A tyrosine sits in a loop of the Brachyspira BspA-like surface antigen, within a site that mixes aromatic, aliphatic and polar side chains. The binder facing it is a nanobody.

Target sequence: MLYAIKEINIPNSVNTIGAYAFQSCLNLEKIIFGDNLETIGDGAFIYCQSLKELTIPSSLKSIGNNAFDSASSLTTVTYLGKTPDDITTKGSGIFDNCTSLTTLIVPNATNPNDEKWKTFLGGKFTIVKQQ

Starting nanobody: QVQLQESGGGLVQAGGSLRLSCAASGRTSSIRENGWFRQAPGKEREFVAAIIIKFDYPNYADSVKGRFTISRDNAKNTVYLQMNSLKPEDTAVYYCAALTMNPGGKIDLYWGQGTQVTVSS

Computed backbone of the complex, before any changes:
Amino acid sequence: MLYAIKEINIPNSVNTIGAYAFQSCLNLEKIIFGDNLETIGDGAFIYCQSLKELTIPSSLKSIGNNAFDSASSLTTVTYLGKTPDDITTKGSGIFDNCTSLTTLIVPNATNPNDEKWKTFLGGKFTIVKQQ
Amino acid sequence: QVQLQESGGGLVQAGGSLRLSCAASGRTSSIRENGWFRQAPGKEREFVAAIIIKFDYPNYADSVKGRFTISRDNAKNTVYLQMNSLKPEDTAVYYCAALTMNPGGKIDLYWGQGTQVTVSS
């Protein structure tokens, strides 16, 4: 719970972000995930209300319940994986209360027109595009 | 719109215990998370413990894990910090915090005035 931090860089050596690890980082605007991140725990970024954009690496395999709950400034998620089913373990409520979230960018998608992208990770993406 | 009042600080010998209380008033139904922070002279305010009300989930700084317990009485809108096995390095002003969720999802942070904890060797 690091109220003053505006940006976090997760090193490439990190495979797992623990449950509630960055809960209530109210001023956090940007997260850079490392290339080897496999797991984001339950509520890891709950109440990160200043987070504006998010890039999810292709390495991610698991994302917990409410991981980005109340990221109310988040407008855009970029996902670097290829299909909406590549993340095999996913919790509920991941984007609950993300009231500004509209856009999913999937630059490496094999089929960007797949209807499953619209509900990727339980989001409500009205705009899905490759770039 | 939320006011927080800490109590229970004081002077204690190393190895002793104290229980801090923080009573909330005002729009208490908007509170989503309570926390405890501390600040020693000449140091930055640091996280001690927090509890997410919806999930009844406590989290602790490594330096207090196993010694401190955060809890909440929802009926009284009061959060507690039970501090056991106190060390001189626990000496600080302890601040209660509350996160509130407003309509539209905006989160505000409220602080108490602080209560002094002094641990003598």
């Amino acid at each position: 719970m690091l109220y003053a931090i505006k940006e976090i860089n997760i090193p490439n050596s990190v495979n797992t972000i623990g449950a509630y690890a960055f809960q209530s980082c109210l001023n956090l605007e940007k997260i850079i995930f490392g290339d080897n991140l496999e797991t984001i725990g339950d509520g890891a970024f709950i109440y990160c209300q200043s987070l504006k954009e998010l890039t999810i690496p292709s390495s991610l395999k698991s994302i917990g319940n409410n991981a980005f709950d109340s990221a109310s400034s988040l407008t855009t998620v970029t996902y670097l994986g290829k299909t909406p089913d590549d993340i095999t373990t996913k919790g509920s409520g991941i984007f609950d209360n993300c009231t500004s979230l509209t856009t999913l960018i999937v630059p490496n998608a094999t089929n960007p027109n797949d209807e499953k992208w619209k509900t990727f990770l339980g989001g409500k993406f009205t705009i899905v595009k490759q770039q | 719109q939320v006011q927080l009042q800490e109590s229970g600080g004081g002077l204690v010998q190393a190895g002793g215990s104290l229980r801090l209380s923080c009573a909330a008033s005002g729009r208490t139904s908007s509170i989503r998370e309570n926390g405890w922070f501390r600040q020693a002279p000449g140091k930055e305010r640091e996280f001690v413990a927090a509890i997410i009300i919806k999930f009844d989930y406590p989290n602790y700084a490594d330096s207090v894990k196993g010694r401190f317990t955060i809890s909440r009485d929802n009926a009284k809108n009061t959060v507690y910090l039970q501090m056991n096995s106190l060390k001189p390095e626990d000496t600080a002003v302890y601040y209660c915090a509350a996160l509130t969720m407003n309509p539209g999802g905006k989160i505000d942070l409220y602080w108490g005035q602080g209560t002094q904890v002094t641990v003598s060797s």

That tyrosine is target Tyr47, initially contacted by binder Arg32, Met101 and Ile107. Numbering runs sequentially along each chain, not by an antibody scheme, and all mutations are in the binder. Every structure and outcome here is computed, and none has been tested experimentally.

The first variant, p.Met101Gln/p.Ile107Leu, alters both CDR3 residues resting on target Tyr47; Ile107 also meets target Gln49. Introducing the pair raises predicted affinity, making this the running best. Gln101 hydrogen-bonds to target Ser70, suggesting that an amide suits this polar spot. Leu107 keeps the old contacts, including a backbone hydrogen bond to Gln49. Binder Leu99 gains Tyr47, while binder Asn59 loses its bond to the target Tyr20 backbone.

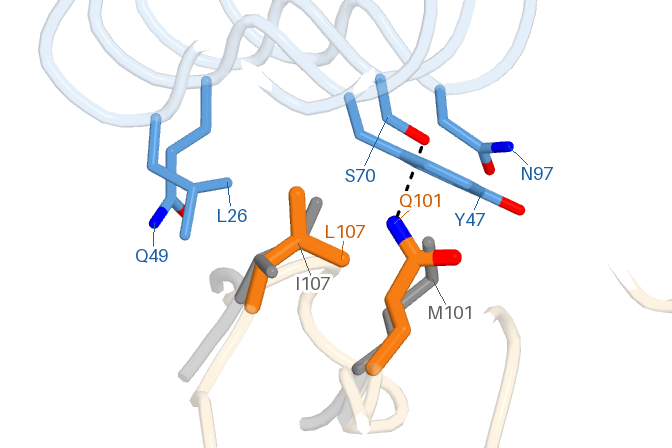
Mutations p.Met101Gln/p.Ile107Leu, with old side chains gray, new ones orange, and target residues including Tyr47, Gln49 and Ser70 blue. In every panel, a dashed line is a polar contact in that particular model; only those that persist from model to model count as bonds in the text.

In p.Tyr57Phe/p.Leu107Phe, phenylalanines replace a CDR2 tyrosine on target Tyr20 and the leucine on target Tyr47 and Gln49. With these introduced, modelled affinity falls. Phe57 retains Tyr20, Phe107 additionally reaches target Leu26 and Ser70, and binder Lys54 forms a salt bridge with target Asp69. However, binder Gln101 loses its bond to Ser70, which may outweigh the extra contacts.

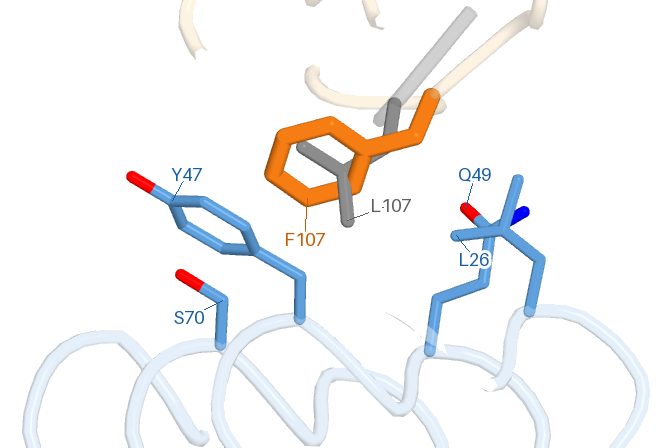
Mutation p.Leu107Phe beside target Leu26, Tyr47, Gln49 and Ser70.

Variant p.Arg32Ser/p.Tyr57Ile/p.Leu99Tyr spans all three CDRs: Arg32 lies against target Tyr47, Tyr57 against target Tyr20, and Leu99 against target Leu26 and Tyr47. It produces much weaker predicted binding. No reliable pose emerges, so contacts cannot identify the cause.

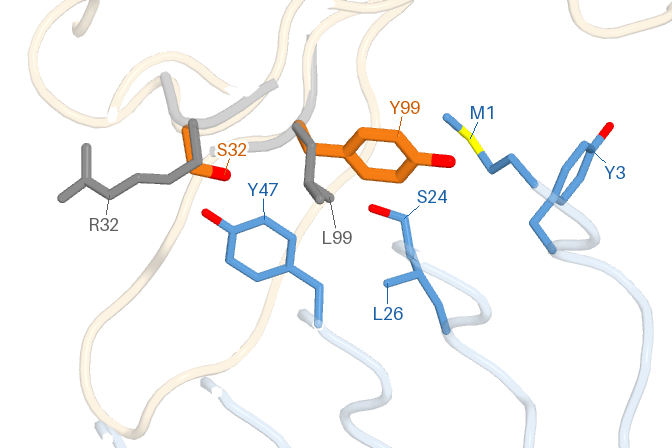
Mutations p.Arg32Ser/p.Leu99Tyr with target Ser24, Leu26 and Tyr47.

Variant p.Glu33Leu/p.Leu99Trp/p.Leu107His replaces both leucines on target Tyr47 and a CDR1 glutamate hydrogen-bonded to target Gln23 and Ser24. The computed outcome against the running best is a large loss. Leu33 cannot make those side-chain bonds, and Trp99 retains target Leu26 but leaves Tyr47. These losses probably outweigh gains such as an added hydrogen bond from His107 to target Gln49.

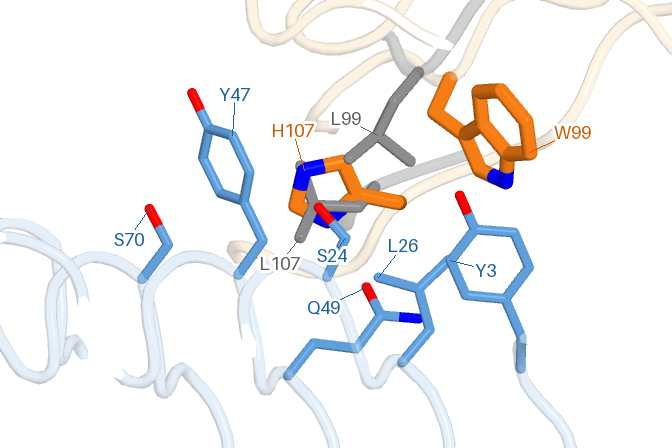
Mutations p.Leu99Trp/p.Leu107His with target Leu26, Tyr47 and Gln49.

Variant p.Arg32Ile/p.Phe55Asn/p.Leu107Gln changes two neighbours of target Tyr47 and a CDR2 ring lying against target Tyr20, Ile46 and Asn66. The running best is predicted to remain much the better binder. Ile32 and Gln107 preserve their predecessors' contacts, whereas Asn55 offers only a hydrogen bond to Tyr20, perhaps a poor exchange for broad aromatic packing.

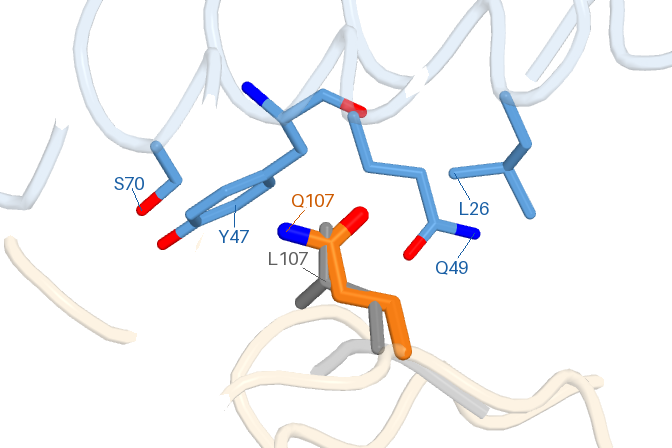
Mutation p.Leu107Gln beside target Tyr47 and Gln49.

In CDR3, p.Leu99Tyr/p.Gly105Tyr replaces the leucine on target Leu26 and Tyr47 and a glycine grazing target Ser72. Introducing these tyrosines sharply lowers predicted affinity. The binder cannot be placed with confidence; excess bulk at either position is a possible cause.

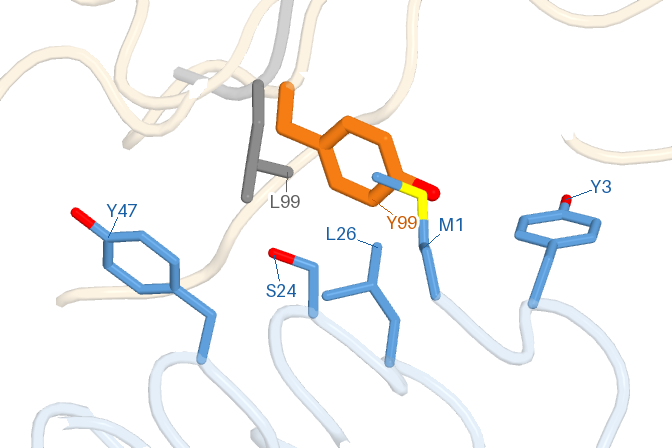
Mutation p.Leu99Tyr with target Leu26 and Tyr47.

Variant p.Arg32Pro/p.Tyr57Phe alters residues contacting target Tyr47 and Tyr20, respectively. With both introduced, expected affinity drops. Those contacts persist and binder Lys54 pairs with target Asp69, but binder Glu33 leaves target Met1 and binder Gln101 loses target Ser70. Both Phe57 variants lose that last bond, hinting that the tyrosine hydroxyl matters indirectly.

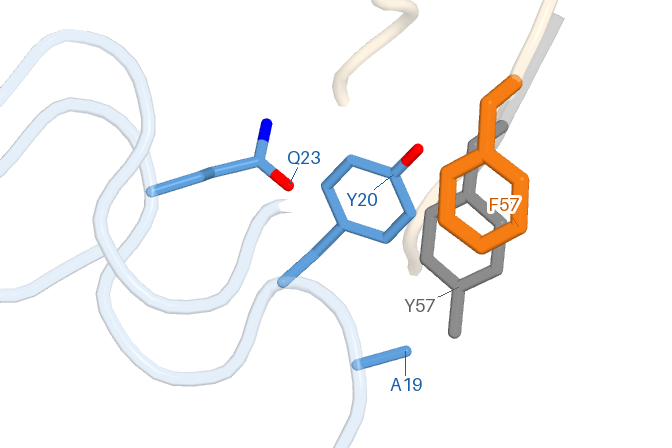
Mutation p.Tyr57Phe beside target Ala19, Tyr20 and Gln23.

Variant p.Lys54Arg/p.Gly104Ser/p.Gly105Ala changes the rim: CDR2 Lys54 brushes target Asn66 and Asp69, while in CDR3 Gly104 has no steady partner and Gly105 grazes target Ser72. It produces tighter predicted binding and becomes the running best. Arg54 forms a salt bridge with Asp69, Ala105 rests on target Asn97, and Ser104 skims target Thr99. Arginine's reach and alanine's methyl group plausibly both help, though their effects are not separated.

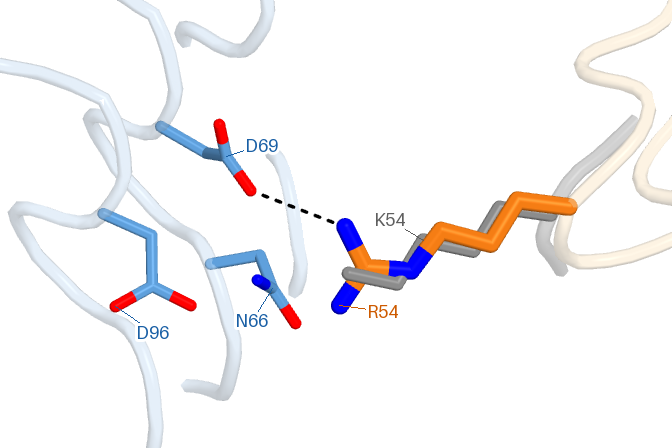
Mutation p.Lys54Arg with target Asn66, Asp69 and Asp96.

In p.Arg32Asp/p.Phe55Asn/p.Ala105Tyr, the outgoing arginine contacts target Tyr47, the phenylalanine target Tyr20 and Asn66, and the alanine target Asn97. The modelled outcome is a heavy loss. The pose is uncertain, but short polar side chains at 32 and 55 may sacrifice packing, and Tyr105 may be too large.

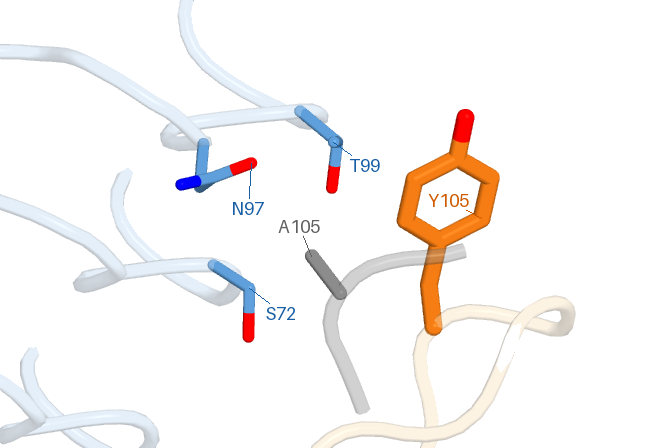
Mutation p.Ala105Tyr, overlaid on the earlier design's pose, with target Ser72, Asn97 and Thr99.

Variant p.Arg32Leu/p.Ile52Lys replaces the arginine on target Tyr47 and a CDR2 isoleucine against target Tyr20 and Gln23. The running best is expected to bind far better than this variant. No dependable pose is found; placing lysine's charge in a packed position could be costly.

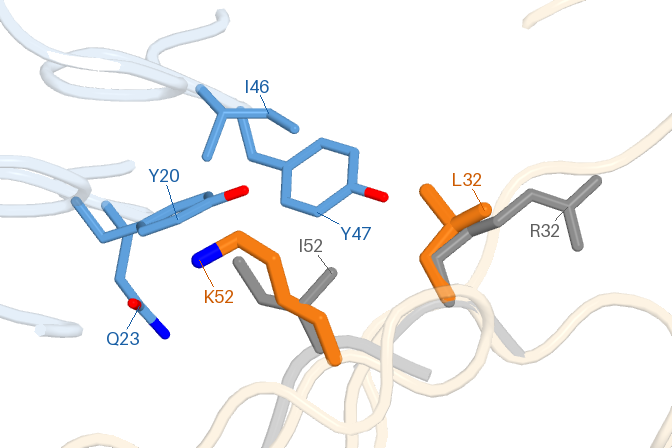
Mutations p.Arg32Leu/p.Ile52Lys, overlaid on the earlier design's pose, with target Tyr20, Gln23 and Tyr47.

Variant p.Glu33Pro/p.Tyr57Leu exchanges the glutamate bonded to target Gln23 and Ser24 and the ring on target Tyr20. Introducing it greatly lowers computed affinity. The binding geometry is unresolved, although proline lacks glutamate's hydrogen-bonding side chain and leucine lacks a flat ring, either of which could matter.

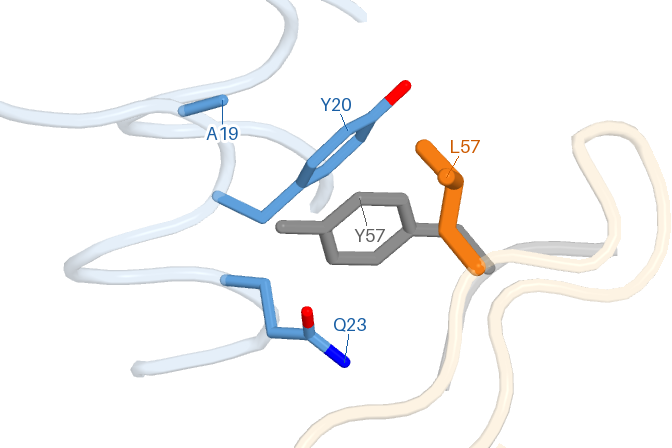
Mutation p.Tyr57Leu, overlaid on the earlier design's pose, with target Tyr20 and Gln23.

In p.Arg32Leu/p.Ala50Thr/p.Leu99His, two partners of target Tyr47 change along with a CDR2 alanine that just reaches target Gln23. With these introduced, predicted affinity falls steeply. Leu32 retains Tyr47, and Thr50 contacts target Met1 and hydrogen-bonds to Gln23. Yet His99 keeps only target Leu26, and binder Gln101 loses target Ser70. As with tryptophan, a ring at 99 seems a poor substitute for leucine.

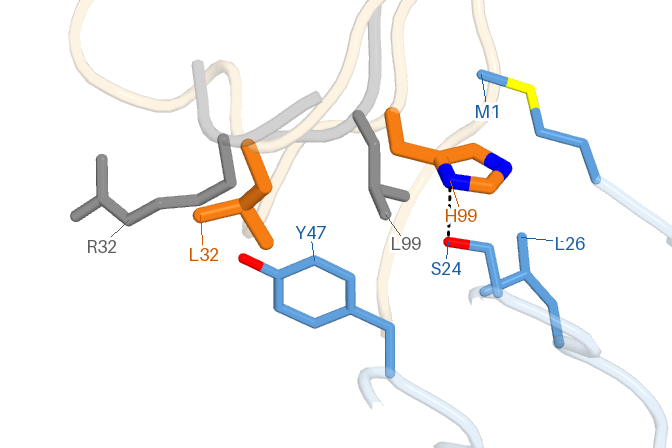
Mutations p.Arg32Leu/p.Leu99His with target Leu26 and Tyr47.

Variant p.Asn59Ser/p.Ser104Arg/p.Leu109Asn alters CDR2 Asn59, lightly touching target Tyr20 and Gln23; Ser104, skimming target Thr99; and CDR3 Leu109, against target Leu2 and Leu26. The predicted outcome is a wash, and the running best stands. Ser59 hydrogen-bonds to Gln23, Arg104 remains peripheral, and Asn109 only brushes Leu26. The new bond may offset the lost packing.

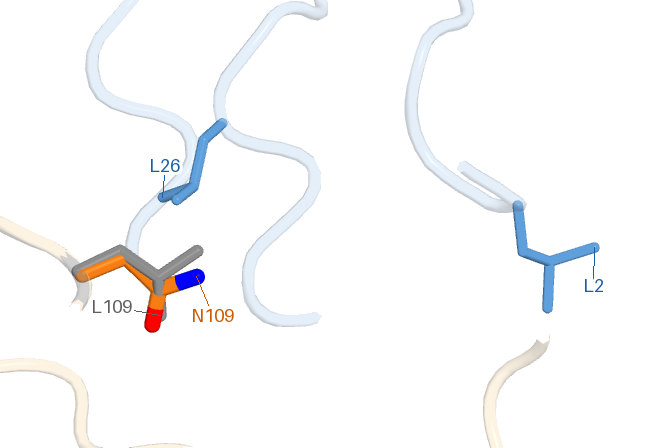
Mutation p.Leu109Asn beside target Leu2 and Leu26.

Variant p.Tyr57His/p.Pro58Lys/p.Ser104Tyr changes the ring on target Tyr20, an adjacent proline without steady target contact, and the serine near target Thr99. It is predicted to outperform the running best and takes its place. His57 still meets Tyr20, Lys58 finds no steady partner, and Tyr104 only grazes Thr99, so the contacts do not explain the gain.

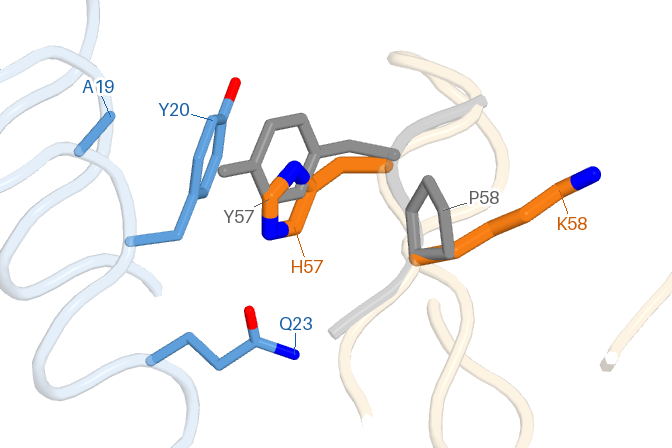
Mutations p.Tyr57His/p.Pro58Lys with target Ala19, Tyr20 and Gln23.

Variant p.Phe55Leu/p.Ala105Val replaces the ring against target Tyr20 and Asn66 and an alanine now only brushing target Ser72, Asn97 and Thr99. Introducing the pair lowers modelled affinity drastically. Leu55 makes only glancing contacts, and Val105 has no steady partner. Binder Arg32 also loses target Tyr47, and binder Gln101 loses target Ser70. Together with the Asn55 variants, this suggests that the phenyl ring helps seat the nanobody.

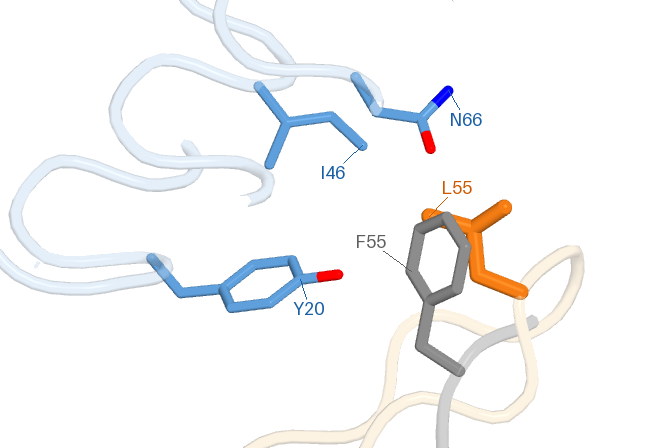
Mutation p.Phe55Leu beside target Tyr20, Ile46 and Asn66.

The best design overall carries p.Lys54Arg/p.Tyr57His/p.Pro58Lys/p.Met101Gln/p.Gly104Tyr/p.Gly105Ala/p.Ile107Leu. It is predicted to bind far better than the starting nanobody, through a confidently modelled interface.

Final sequence: QVQLQESGGGLVQAGGSLRLSCAASGRTSSIRENGWFRQAPGKEREFVAAIIIRFDHKNYADSVKGRFTISRDNAKNTVYLQMNSLKPEDTAVYYCAALTQNPYAKLDLYWGQGTQVTVSS

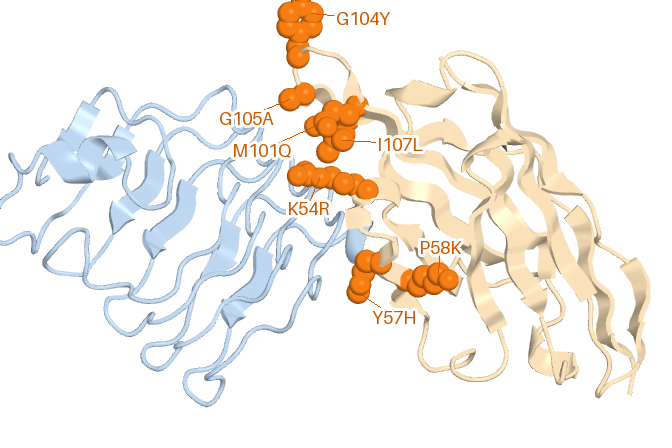
The final complex, with the target pale blue, the binder pale orange, and side chains that differ from the start as orange spheres.

For this target, the predictions favor packing around two tyrosines, supported by polar contacts. Target Tyr47 is surrounded by binder Arg32, Ile52, Leu99 and Leu107, with Leu99 and Leu109 also covering target Leu26. Target Tyr20 takes binder Ile52, a phenyl ring at 55 and, apparently, a polar ring at 57. The favored polar partners are binder Glu33 for target Gln23 and Ser24, binder Gln101 for target Ser70, binder Arg54 for target Asp69, and the binder backbone at 107 for target Gln49.

Because mutations always come in groups, the cautions are inferences. The predictions disfavor replacing binder Arg32 or Glu33, removing the rings at 55 or 57, placing a charge at 52, putting rings at 99 or 107, and going larger than alanine at 105. New contacts seldom appear to compensate for disturbing those that already hold the interface together.